The target is the SnoaL-like domain-containing protein from Pseudomonadota.

Target sequence: MALFEKLVKSLESNTADDYLELLHPEYVFVRHQSGEEVAKEAWSATVTGMFNAMAEGKLSWSDTRCLYENDDILVYHNIGTFPDGTKESIIAVHTLRDGKIIRTESGATPLNL

Starting binder, a 70-residue minibinder: GSSSSSPSEDEKRELRRLRLFLLFPLDALEKNPEDSPDSAKLRKAFQYHLDYYLEFAKKHGFSEEEIFSF

Backbone model:
């Protein structure tokens, strides 16, 4: 199963476990504005809360599409609808290592609709 | 503000994102039993996100109302 398919399937789960399993032990999330790296444990706490919000209908993902994937990189698009009612069009670039995501860089465009 | 510029639209957007990044782990921590083994890890992660949020807000001149009204 391609990593994109695993990622999409993990977002349909009730818990963060399947998603977190896709992350490399040395994973970092790159903050949009500063370029500062968020360590895996800090990012995992955020993701745990995101899955709680998804289960409560306060966070949802739509229009999820793979733009490019090979052994080294996964690029995808989706639209996030967030608990504060805002929407964003998101392009995420995942750097891959050993079949796991080791780094995520992303850009988000607000959708004022 | 006074002699300093008000936060830009990009900075306001980033503050909102950083707020989400700290509110999600706060929810996870509040739903975790206080004496569980995972509570210490969640508390540390929440504190990291809170410190980052506050540092960003102070650096860019956000008011206390903007920082704490969520």
């Amino acid at each position: 199963m391609a990593l994109f398919e695993k990622l999409v399937k993990s977002l349909e789960s009730n818990t963060a476990d399947d998603y977190l399993e896709l992350l490399h032990p040395e994973y970092v999330f790159v903050r949009h504005q500063s370029g500062e790296e968020v360590a895996k444990e800090a990012w995992s706490a955020t993701v745990t809360g995101m899955f709680n919000a998804m289960a409560e209908g306060k966070l949802s993902w739509s229009d999820t599409r793979c733009l490019y994937e090979n052994d080294d990189i996964l690029v995808y698009h989706n639209i996030g609808t967030f608990p504060d009612g805002t929407k964003e069009s998101i392009i995420a670039v995942h750097t891959l290592r050993d079949g796991k995501i080791i780094r995520t860089e992303s850009g988000a465009t607000p959708l004022n609709l | 503000g006074s002699s300093s510029s008000s936060p830009s639209e990009d900075e306001k957007r980033e503050l909102r994102r950083l707020r989400l990044f700290l509110l999600f782990p706060l929810d996870a921590l509040e739903k975790n039993p206080e004496d569980s083994p995972d509570s210490a890890k969640l508390r540390k992660a929440f504190q990291y996100h809170l410190d980052y949020y506050l540092e960003f807000a102070k650096k860019h001149g956000f008011s206390e109302e903007e920082i704490f009204s969520f």

Every structure described here is a computed model, and each effect was judged by comparing how a structure prediction model scored the interfaces, so nothing was measured.

The first design carried a single substitution in the binder's helix 1, p.Lys31Arg. It was computed to be neutral, and the starting design remained the running best. Lys31 had formed a salt bridge with the target's Glu56. Arg31 kept that salt bridge and also lay against the target's Asn52. The likely reason for the tie is that both side chains are long and positively charged, so either can answer Glu56.

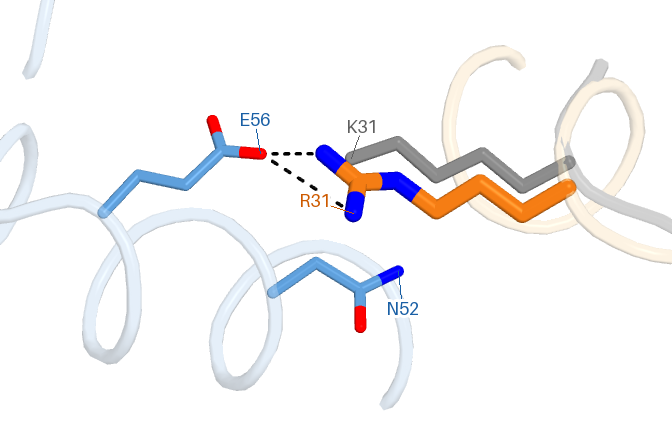
Close-up of p.Lys31Arg, with the old side chain in gray, the new one in orange and target residues Asn52 and Glu56 in blue. The close-ups each come from a single predicted structure, whose polar contacts are dashed; the text goes by what most predictions agree on, which may be fewer bonds.

Next came p.Arg13Asp, nearer the start of helix 1. This design too was predicted to bind about as well as the running best, which stayed in place. Arg13 had rested against the target's Pro110, while Asp13 only brushed it. Proline carries no charge, so reversing the charge opposite it probably cost little.

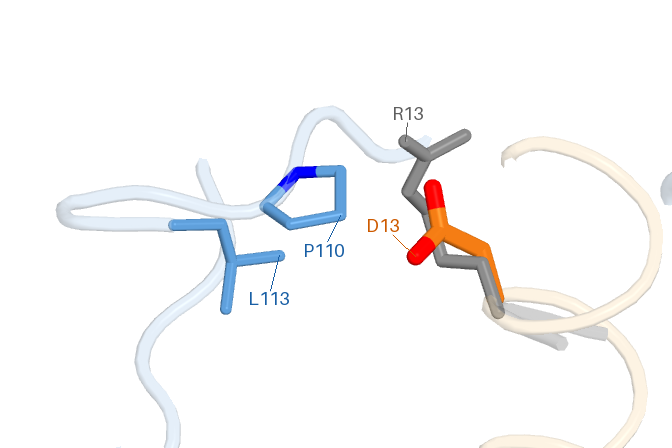
Close-up of p.Arg13Asp, with target residues Pro110 and Leu113.

The following design held p.Phe24Arg, in the middle of helix 1. It was a far poorer predicted binder and was dropped. In the running best, Phe24 nestled among the target's Thr46, Gly49, Met50, Ala53 and Pro83. With arginine there, the model could not settle on a binding arrangement, so there were no new contacts to read. A plausible cause is that a charged side chain is a poor substitute for an aromatic one in a largely nonpolar pocket.

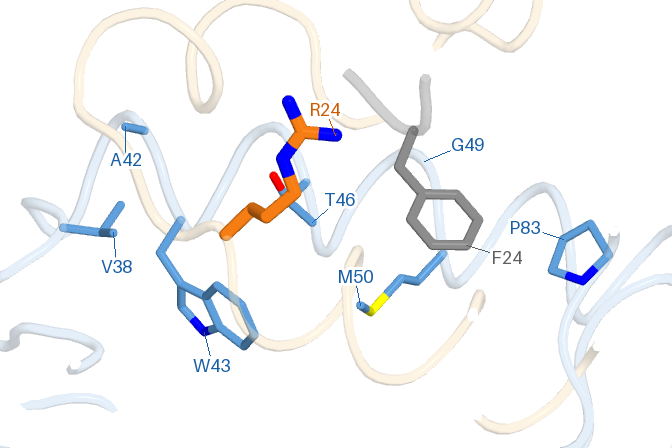
Close-up of p.Phe24Arg laid onto the earlier design's pose, with target residues Val38, Ala42, Trp43, Thr46, Gly49, Met50 and Pro83.

Attention then moved to helix 2, with p.Leu54Val. This design outperformed the running best in silico by a clear margin and replaced it. Neither Leu54 nor Val54 had a lasting contact with the target, so the contacts do not explain the gain.

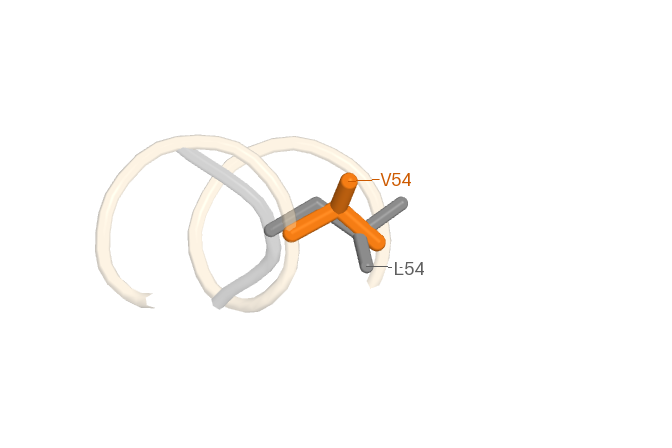
Close-up of p.Leu54Val, where no target residue is close enough to be drawn.

On that new background, the next design tested p.Glu14Tyr in helix 1. The substitution was expected to reduce affinity, and it was not kept. Both Glu14 and Tyr14 lay against the target's Gln33, so the direct contact survived. The changes came from neighbors: the binder's Arg16 lost its hydrogen bond to Thr86 and its salt bridge with Glu88, and Arg17 no longer packed against His32. Tyr48 and His49 of the binder gained hydrogen bonds to the target's Glu36 and Arg31, respectively, apparently without making up the difference. The larger tyrosine may have disturbed the arginines beside it.

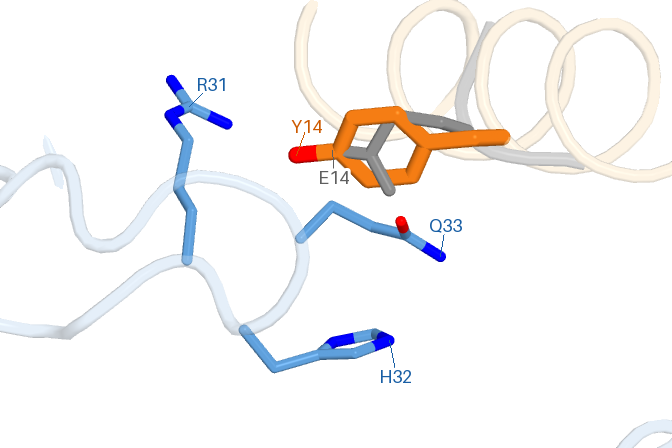
Close-up of p.Glu14Tyr, with target residues Arg31, His32 and Gln33.

Three substitutions arrived together in the next design: p.Phe21Gln and p.Phe24Trp in helix 1, and p.Tyr52Arg in helix 2. The combination was computed to be strongly unfavorable, and the running best held. Before the change, Phe21 had packed against the target's Phe29, Trp43 and Thr46, and its backbone had hydrogen-bonded to Thr46. Phe24 had filled its pocket, and Tyr52 had touched Arg31 and Glu36 while hydrogen-bonding to Ser34 and Glu36. No reliable arrangement emerged for the variant. Two aromatic side chains were lost and a third was enlarged, but the trial cannot say which change mattered most.

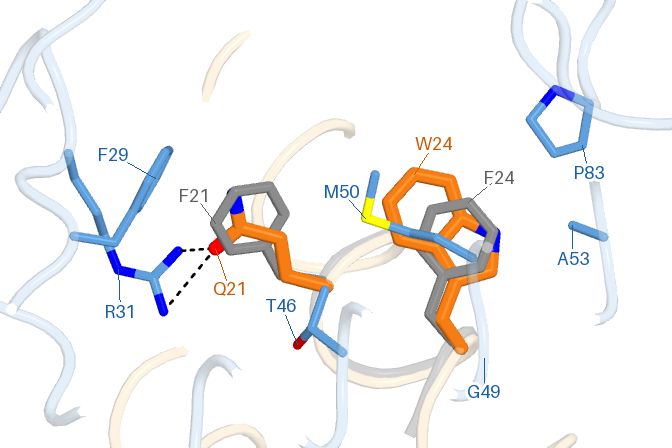
Close-up of p.Phe24Trp and p.Phe21Gln, with target residues Phe29, Arg31, Thr46, Gly49, Met50, Ala53 and Pro83.

Another triple followed: p.Arg16Tyr and p.Arg17His in helix 1, with p.Tyr52Ser in helix 2. This design underperformed the running best in silico, plainly though not drastically. Arg16 had made salt bridges with the target's Asp84 and Glu88 and a hydrogen bond to Thr86; Tyr16 offered a hydrogen bond to Asp84 and packing against Phe82. Arg17 had paired with Glu88 and hydrogen-bonded to His32, whereas His17 hydrogen-bonded to Glu88 and touched Phe82. Ser52 just grazed Arg31 and Glu36, where Tyr52 had been well engaged. Arg13 picked up a salt bridge with Glu88, a partial replacement at best. Losing two arginines opposite an acidic patch fits the decline, though the contributions cannot be separated.

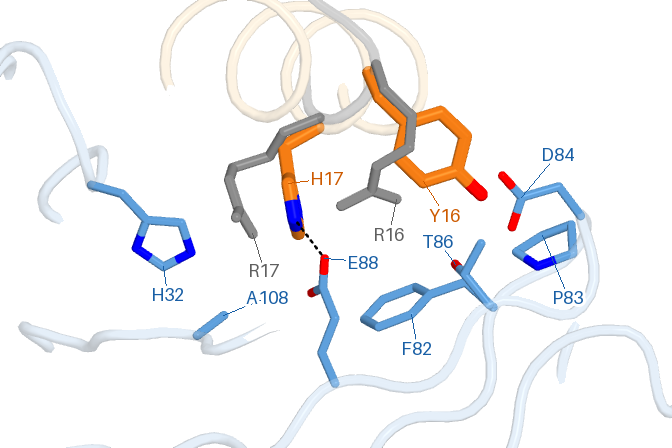
Close-up of p.Arg16Tyr and p.Arg17His, with target residues His32, Phe82, Pro83, Asp84, Thr86, Glu88 and Ala108.

The next design combined p.Arg17Ala and p.Ala28Glu in helix 1 with p.Tyr48Leu in helix 2. It was a much poorer predicted binder, and the running best was unchanged. Arg17 had held Glu88 and His32, Ala28 had sat against the target's Thr48, and Tyr48 had hydrogen-bonded to Arg31 while packing against Ala42. The model gave no dependable placement for the variant. Alanine and leucine cannot supply the polar contacts they replaced, which may be part of the answer, but all three substitutions remain suspects.

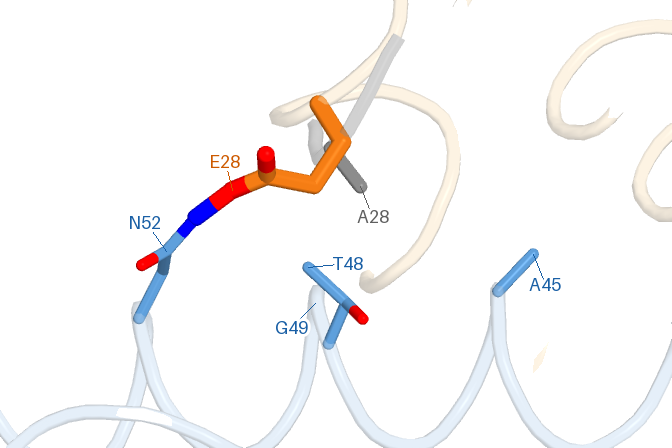
Close-up of p.Ala28Glu, with target residues Ala45, Thr48, Gly49 and Asn52.

Helix 1 alone was altered next, by p.Arg17His, p.Leu20Arg and p.Asp27Thr. Affinity was expected to fall sharply, and the design was set aside. Leu20 had packed against the target's Phe82, and Asp27 had hydrogen-bonded to Asn52 despite lying near the like-charged Glu56. Once again no trustworthy pose came back. Placing a charge where leucine had met phenylalanine is one possible cause, not an isolated one.

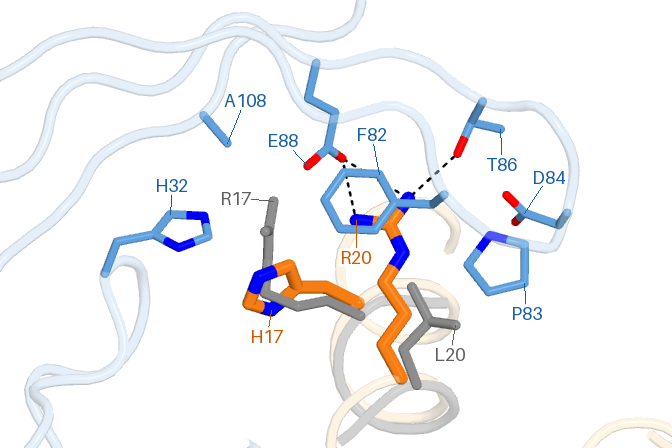
Close-up of p.Leu20Arg and p.Arg17His, with target residues His32, Phe82, Pro83, Asp84, Thr86, Glu88 and Ala108.

Then came p.Glu14Val, p.Arg16Ala and p.Leu18His, all in helix 1. Together they were computed to be highly unfavorable against the running best. Val14 still lay on Gln33, and residue 18 grazed Arg31 both before and after. The clearest difference was at position 16, where Ala16 reached nothing on the target and the contacts with Asp84, Thr86 and Glu88 vanished. Arg17 also shifted from His32 toward Phe82. Alanine is short and uncharged, so the lost salt bridges probably contributed, but this was still a combined test.

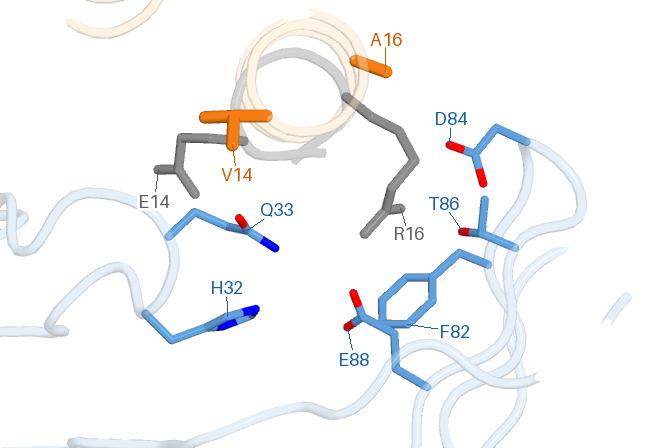
Close-up of p.Arg16Ala and p.Glu14Val, with target residues His32, Gln33, Phe82, Asp84, Thr86 and Glu88.

A lone substitution, p.Asp27Glu, made up the next design. It was predicted to bind far less well, so the running best stood. Asp27 had hydrogen-bonded to the target's Asn52 with Glu56 close by, and no firm pose was found with glutamate. The charge was the same and only the length differed, so the site may have too little room for a longer acidic chain near Glu56.

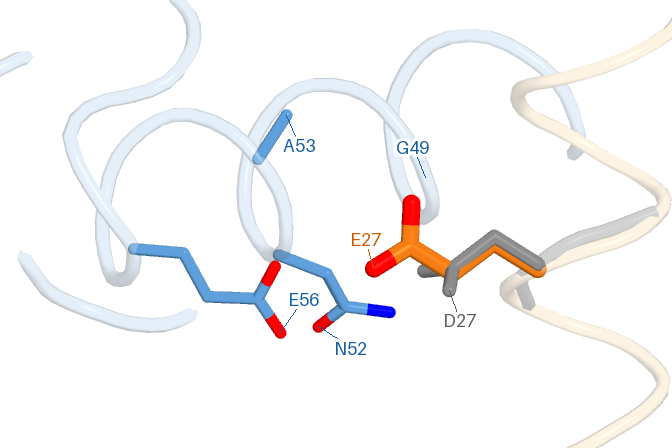
Close-up of p.Asp27Glu, with target residues Gly49, Asn52, Ala53 and Glu56.

The next design brought together p.Phe21Asp and p.Pro25Ala in helix 1 and p.Phe56Tyr in helix 2. It was a far better predicted binder and became the running best. Asp21 gave up the contact with the target's Phe29 but gained a salt bridge with Arg31, keeping its packing against Trp43 and Thr46 and its backbone hydrogen bond to Thr46. Ala25 still touched the target's Ala45 but not Thr46, and Tyr56 lightly met Gln33, where Phe56 had reached nothing. Elsewhere, the backbone of Asp10 hydrogen-bonded to Gln33, and Lys41 formed a salt bridge with Glu41. The new pairing of opposite charges at Arg31 is an attractive explanation, but the three substitutions were never separated.

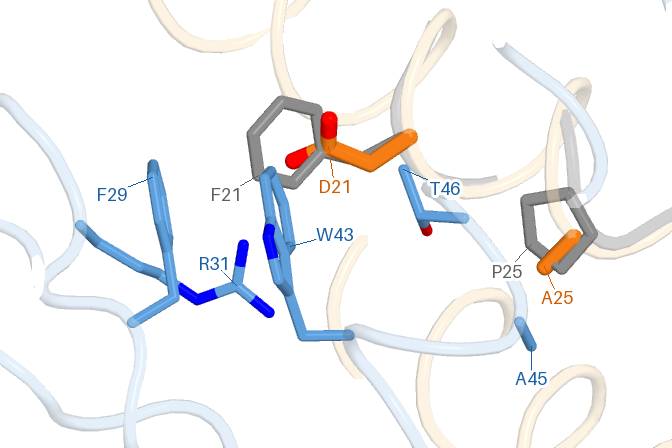
Close-up of p.Phe21Asp and p.Pro25Ala, with target residues Phe29, Arg31, Trp43, Ala45 and Thr46.

Against this stronger background, p.Ala45Lys was tried in helix 2. The design fell far behind the running best in silico. The binder's Ala45 had only skimmed the target's Glu41, Ala42 and Ala45; Lys45 packed against all three and hydrogen-bonded to Ser44. Yet Arg16 lost its links to Thr86 and Glu88, and Asp21 lost its packing on Trp43. The extra bulk may have pushed the helices out of register with the target, so more contact at one point did not mean a better interface.

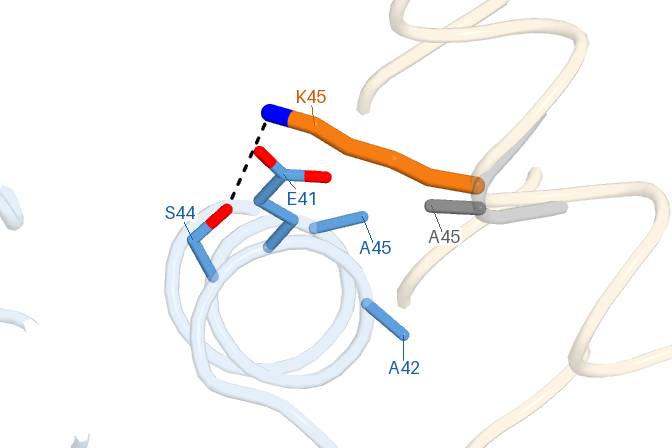
Close-up of p.Ala45Lys, with target residues Glu41, Ala42, Ser44 and Ala45.

Position 45 changed again in the next design, p.Ala45Leu, alongside p.Glu14Asp and p.Asp27Asn in helix 1. The trio was expected to reduce affinity greatly. Leu45 packed on the same three target residues, Asp14 gained a hydrogen bond to His32, and Asn27 kept the one to Asn52. Against that, Arg17 lost its contacts with His32, and the backbone hydrogen bond from Asp10 to Gln33 disappeared. Crowding by leucine would be consistent with the lysine result, although the other two substitutions may share the blame.

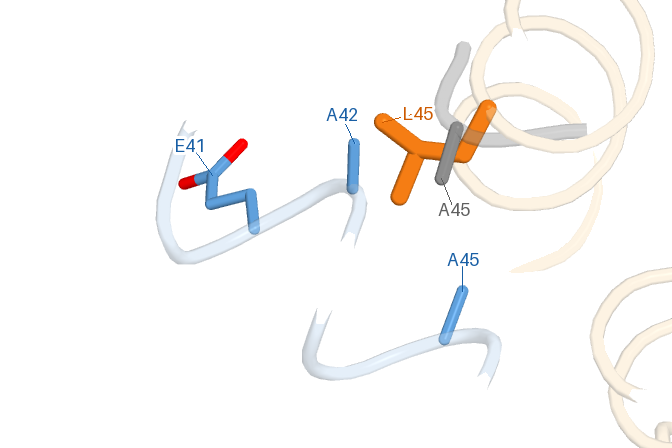
Close-up of p.Ala45Leu, with target residues Glu41, Ala42 and Ala45.

Next in line were p.Arg16Gln, p.Leu20Glu and p.Ala28His, all in helix 1. This design was a drastically poorer predicted binder than the running best. Arg16 had faced Asp84 and Glu88, Leu20 had covered Phe82, and Ala28 had fitted against Thr48. No convincing pose was returned. Glutamine lacks arginine's charge, and glutamate puts a negative charge near an already acidic region; either could have hurt.

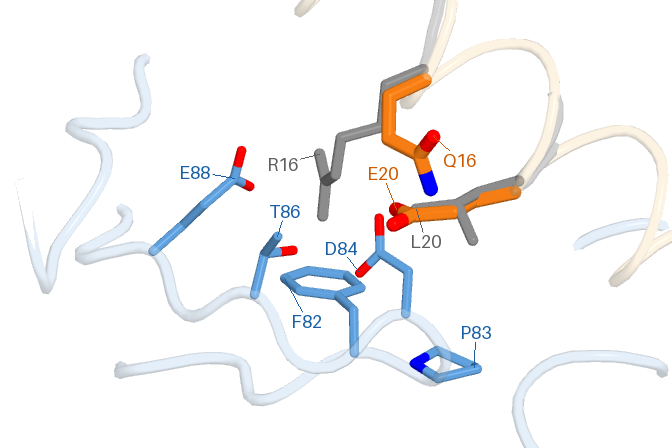
Close-up of p.Arg16Gln and p.Leu20Glu laid onto the earlier design's pose, with target residues Phe82, Pro83, Asp84, Thr86 and Glu88.

Helix 1 was also the setting for p.Leu20Gln, p.Asp21Ser and p.Ala28Phe. The set was computed to be severely unfavorable, and the running best survived. Serine cannot form the salt bridge that Asp21 made with Arg31, glutamine is more polar than the leucine that met Phe82, and phenylalanine is much larger than the alanine beside Thr48. With no dependable pose, the loss cannot be assigned to any one of them.

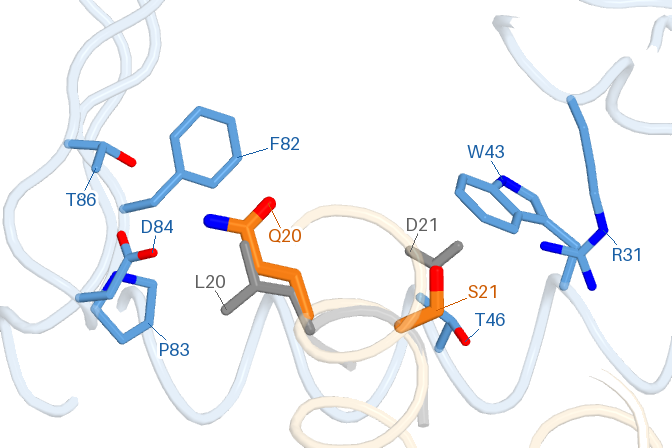
Close-up of p.Asp21Ser and p.Leu20Gln laid onto the earlier design's pose, with target residues Arg31, Trp43, Thr46, Phe82, Pro83, Asp84 and Thr86.

A smaller change came next, p.Ala25Ser in helix 1. It left predicted binding essentially level with the running best, which was retained. Ala25 had packed against the target's Ala45, and Ser25 made only light contact with Ala45 and Thr46. The two side chains are close in size, which may be why so little changed.

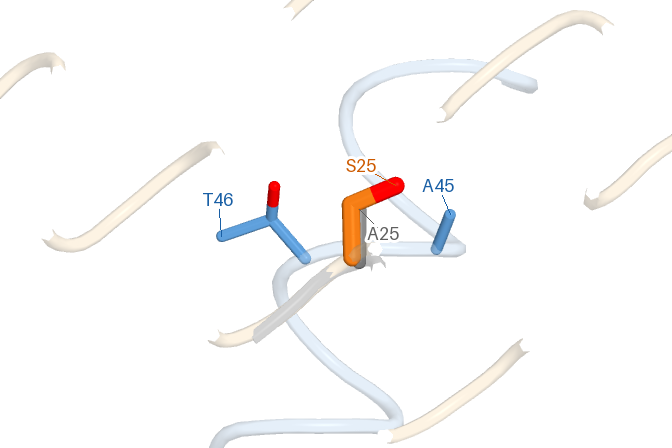
Close-up of p.Ala25Ser, with target residues Ala45 and Thr46.

Then p.Lys41Glu was tested in helix 2. It neither outperformed nor underperformed the running best to any meaningful degree, and Lys41 was kept. Lysine had made a salt bridge with the target's Glu41; glutamate stayed in contact but placed like charge beside like. That the reversal cost so little suggests this salt bridge adds little to the prediction.

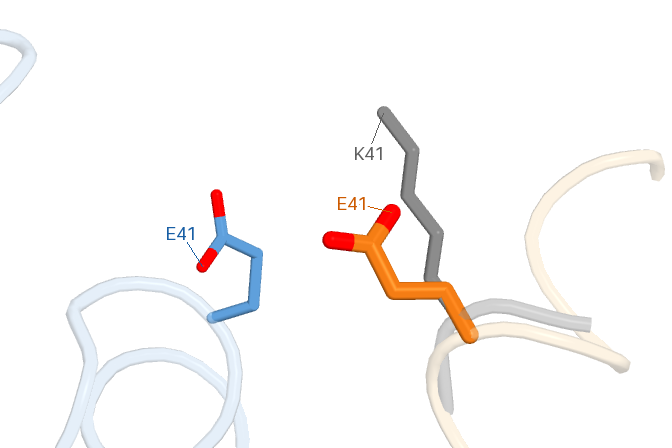
Close-up of p.Lys41Glu, with target residue Glu41.

The overall best was therefore the design carrying p.Leu54Val, p.Phe21Asp, p.Pro25Ala and p.Phe56Tyr, a far better predicted binder than the starting one.

Final binder sequence: GSSSSSPSEDEKRELRRLRLDLLFALDALEKNPEDSPDSAKLRKAFQYHLDYYVEYAKKHGFSEEEIFSF

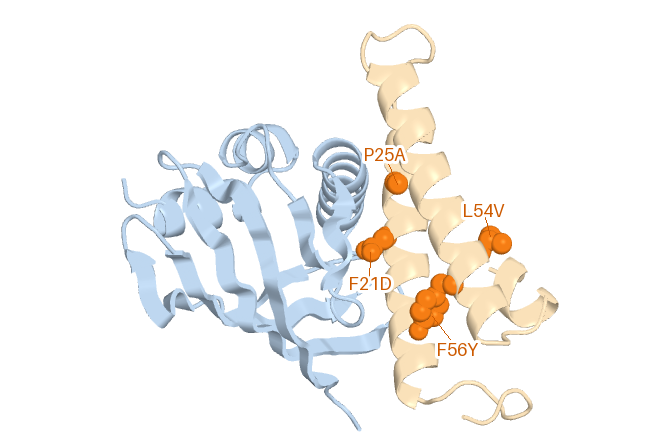
The whole final complex, with the target in pale blue, the binder in pale orange and the side chains that differ from the start as orange spheres.

What, then, does this target want from a binder? The predictions favor a helix 1 that carries most of the interface. At its center, position 24 calls for phenylalanine in the pocket around Met50 and Pro83: arginine alone was very damaging, and tryptophan appeared only in a failed combination. Position 20 seems to want a nonpolar side chain against Phe82, since every polar or charged replacement came in a design that did much worse, though never alone.

Positions 16 and 17 face the acidic Asp84 and Glu88, and arginine suits both. All designs that replaced either one did worse, but always with other substitutions present. At position 21, aspartate can pair with the target's Arg31, and it arrived with the largest gain, shared with two other changes. Position 27 favors aspartate specifically, because even glutamate was strongly unfavorable.

Small side chains look safest where the helices sit close to the target. Lysine at position 45 was costly by itself, and larger residues at position 28 appeared only in poor combinations. Position 14 is best left as glutamate, since tyrosine alone was unfavorable. In helix 2, Tyr48 and Tyr52 contact Arg31 and Glu36, and their replacements fared badly only in company, so their own worth is unsettled.

Positions 13, 25, 31 and 41 tolerated the single changes tried, which makes them reasonable places to vary a design for other reasons. Valine at position 54 helped without touching the target, a reminder that not every predicted gain can be read from the contacts. Above all, the predictions advise against putting charge into the nonpolar pocket, bulk into the tight spots, or trust in a new contact before checking what its neighbors have lost.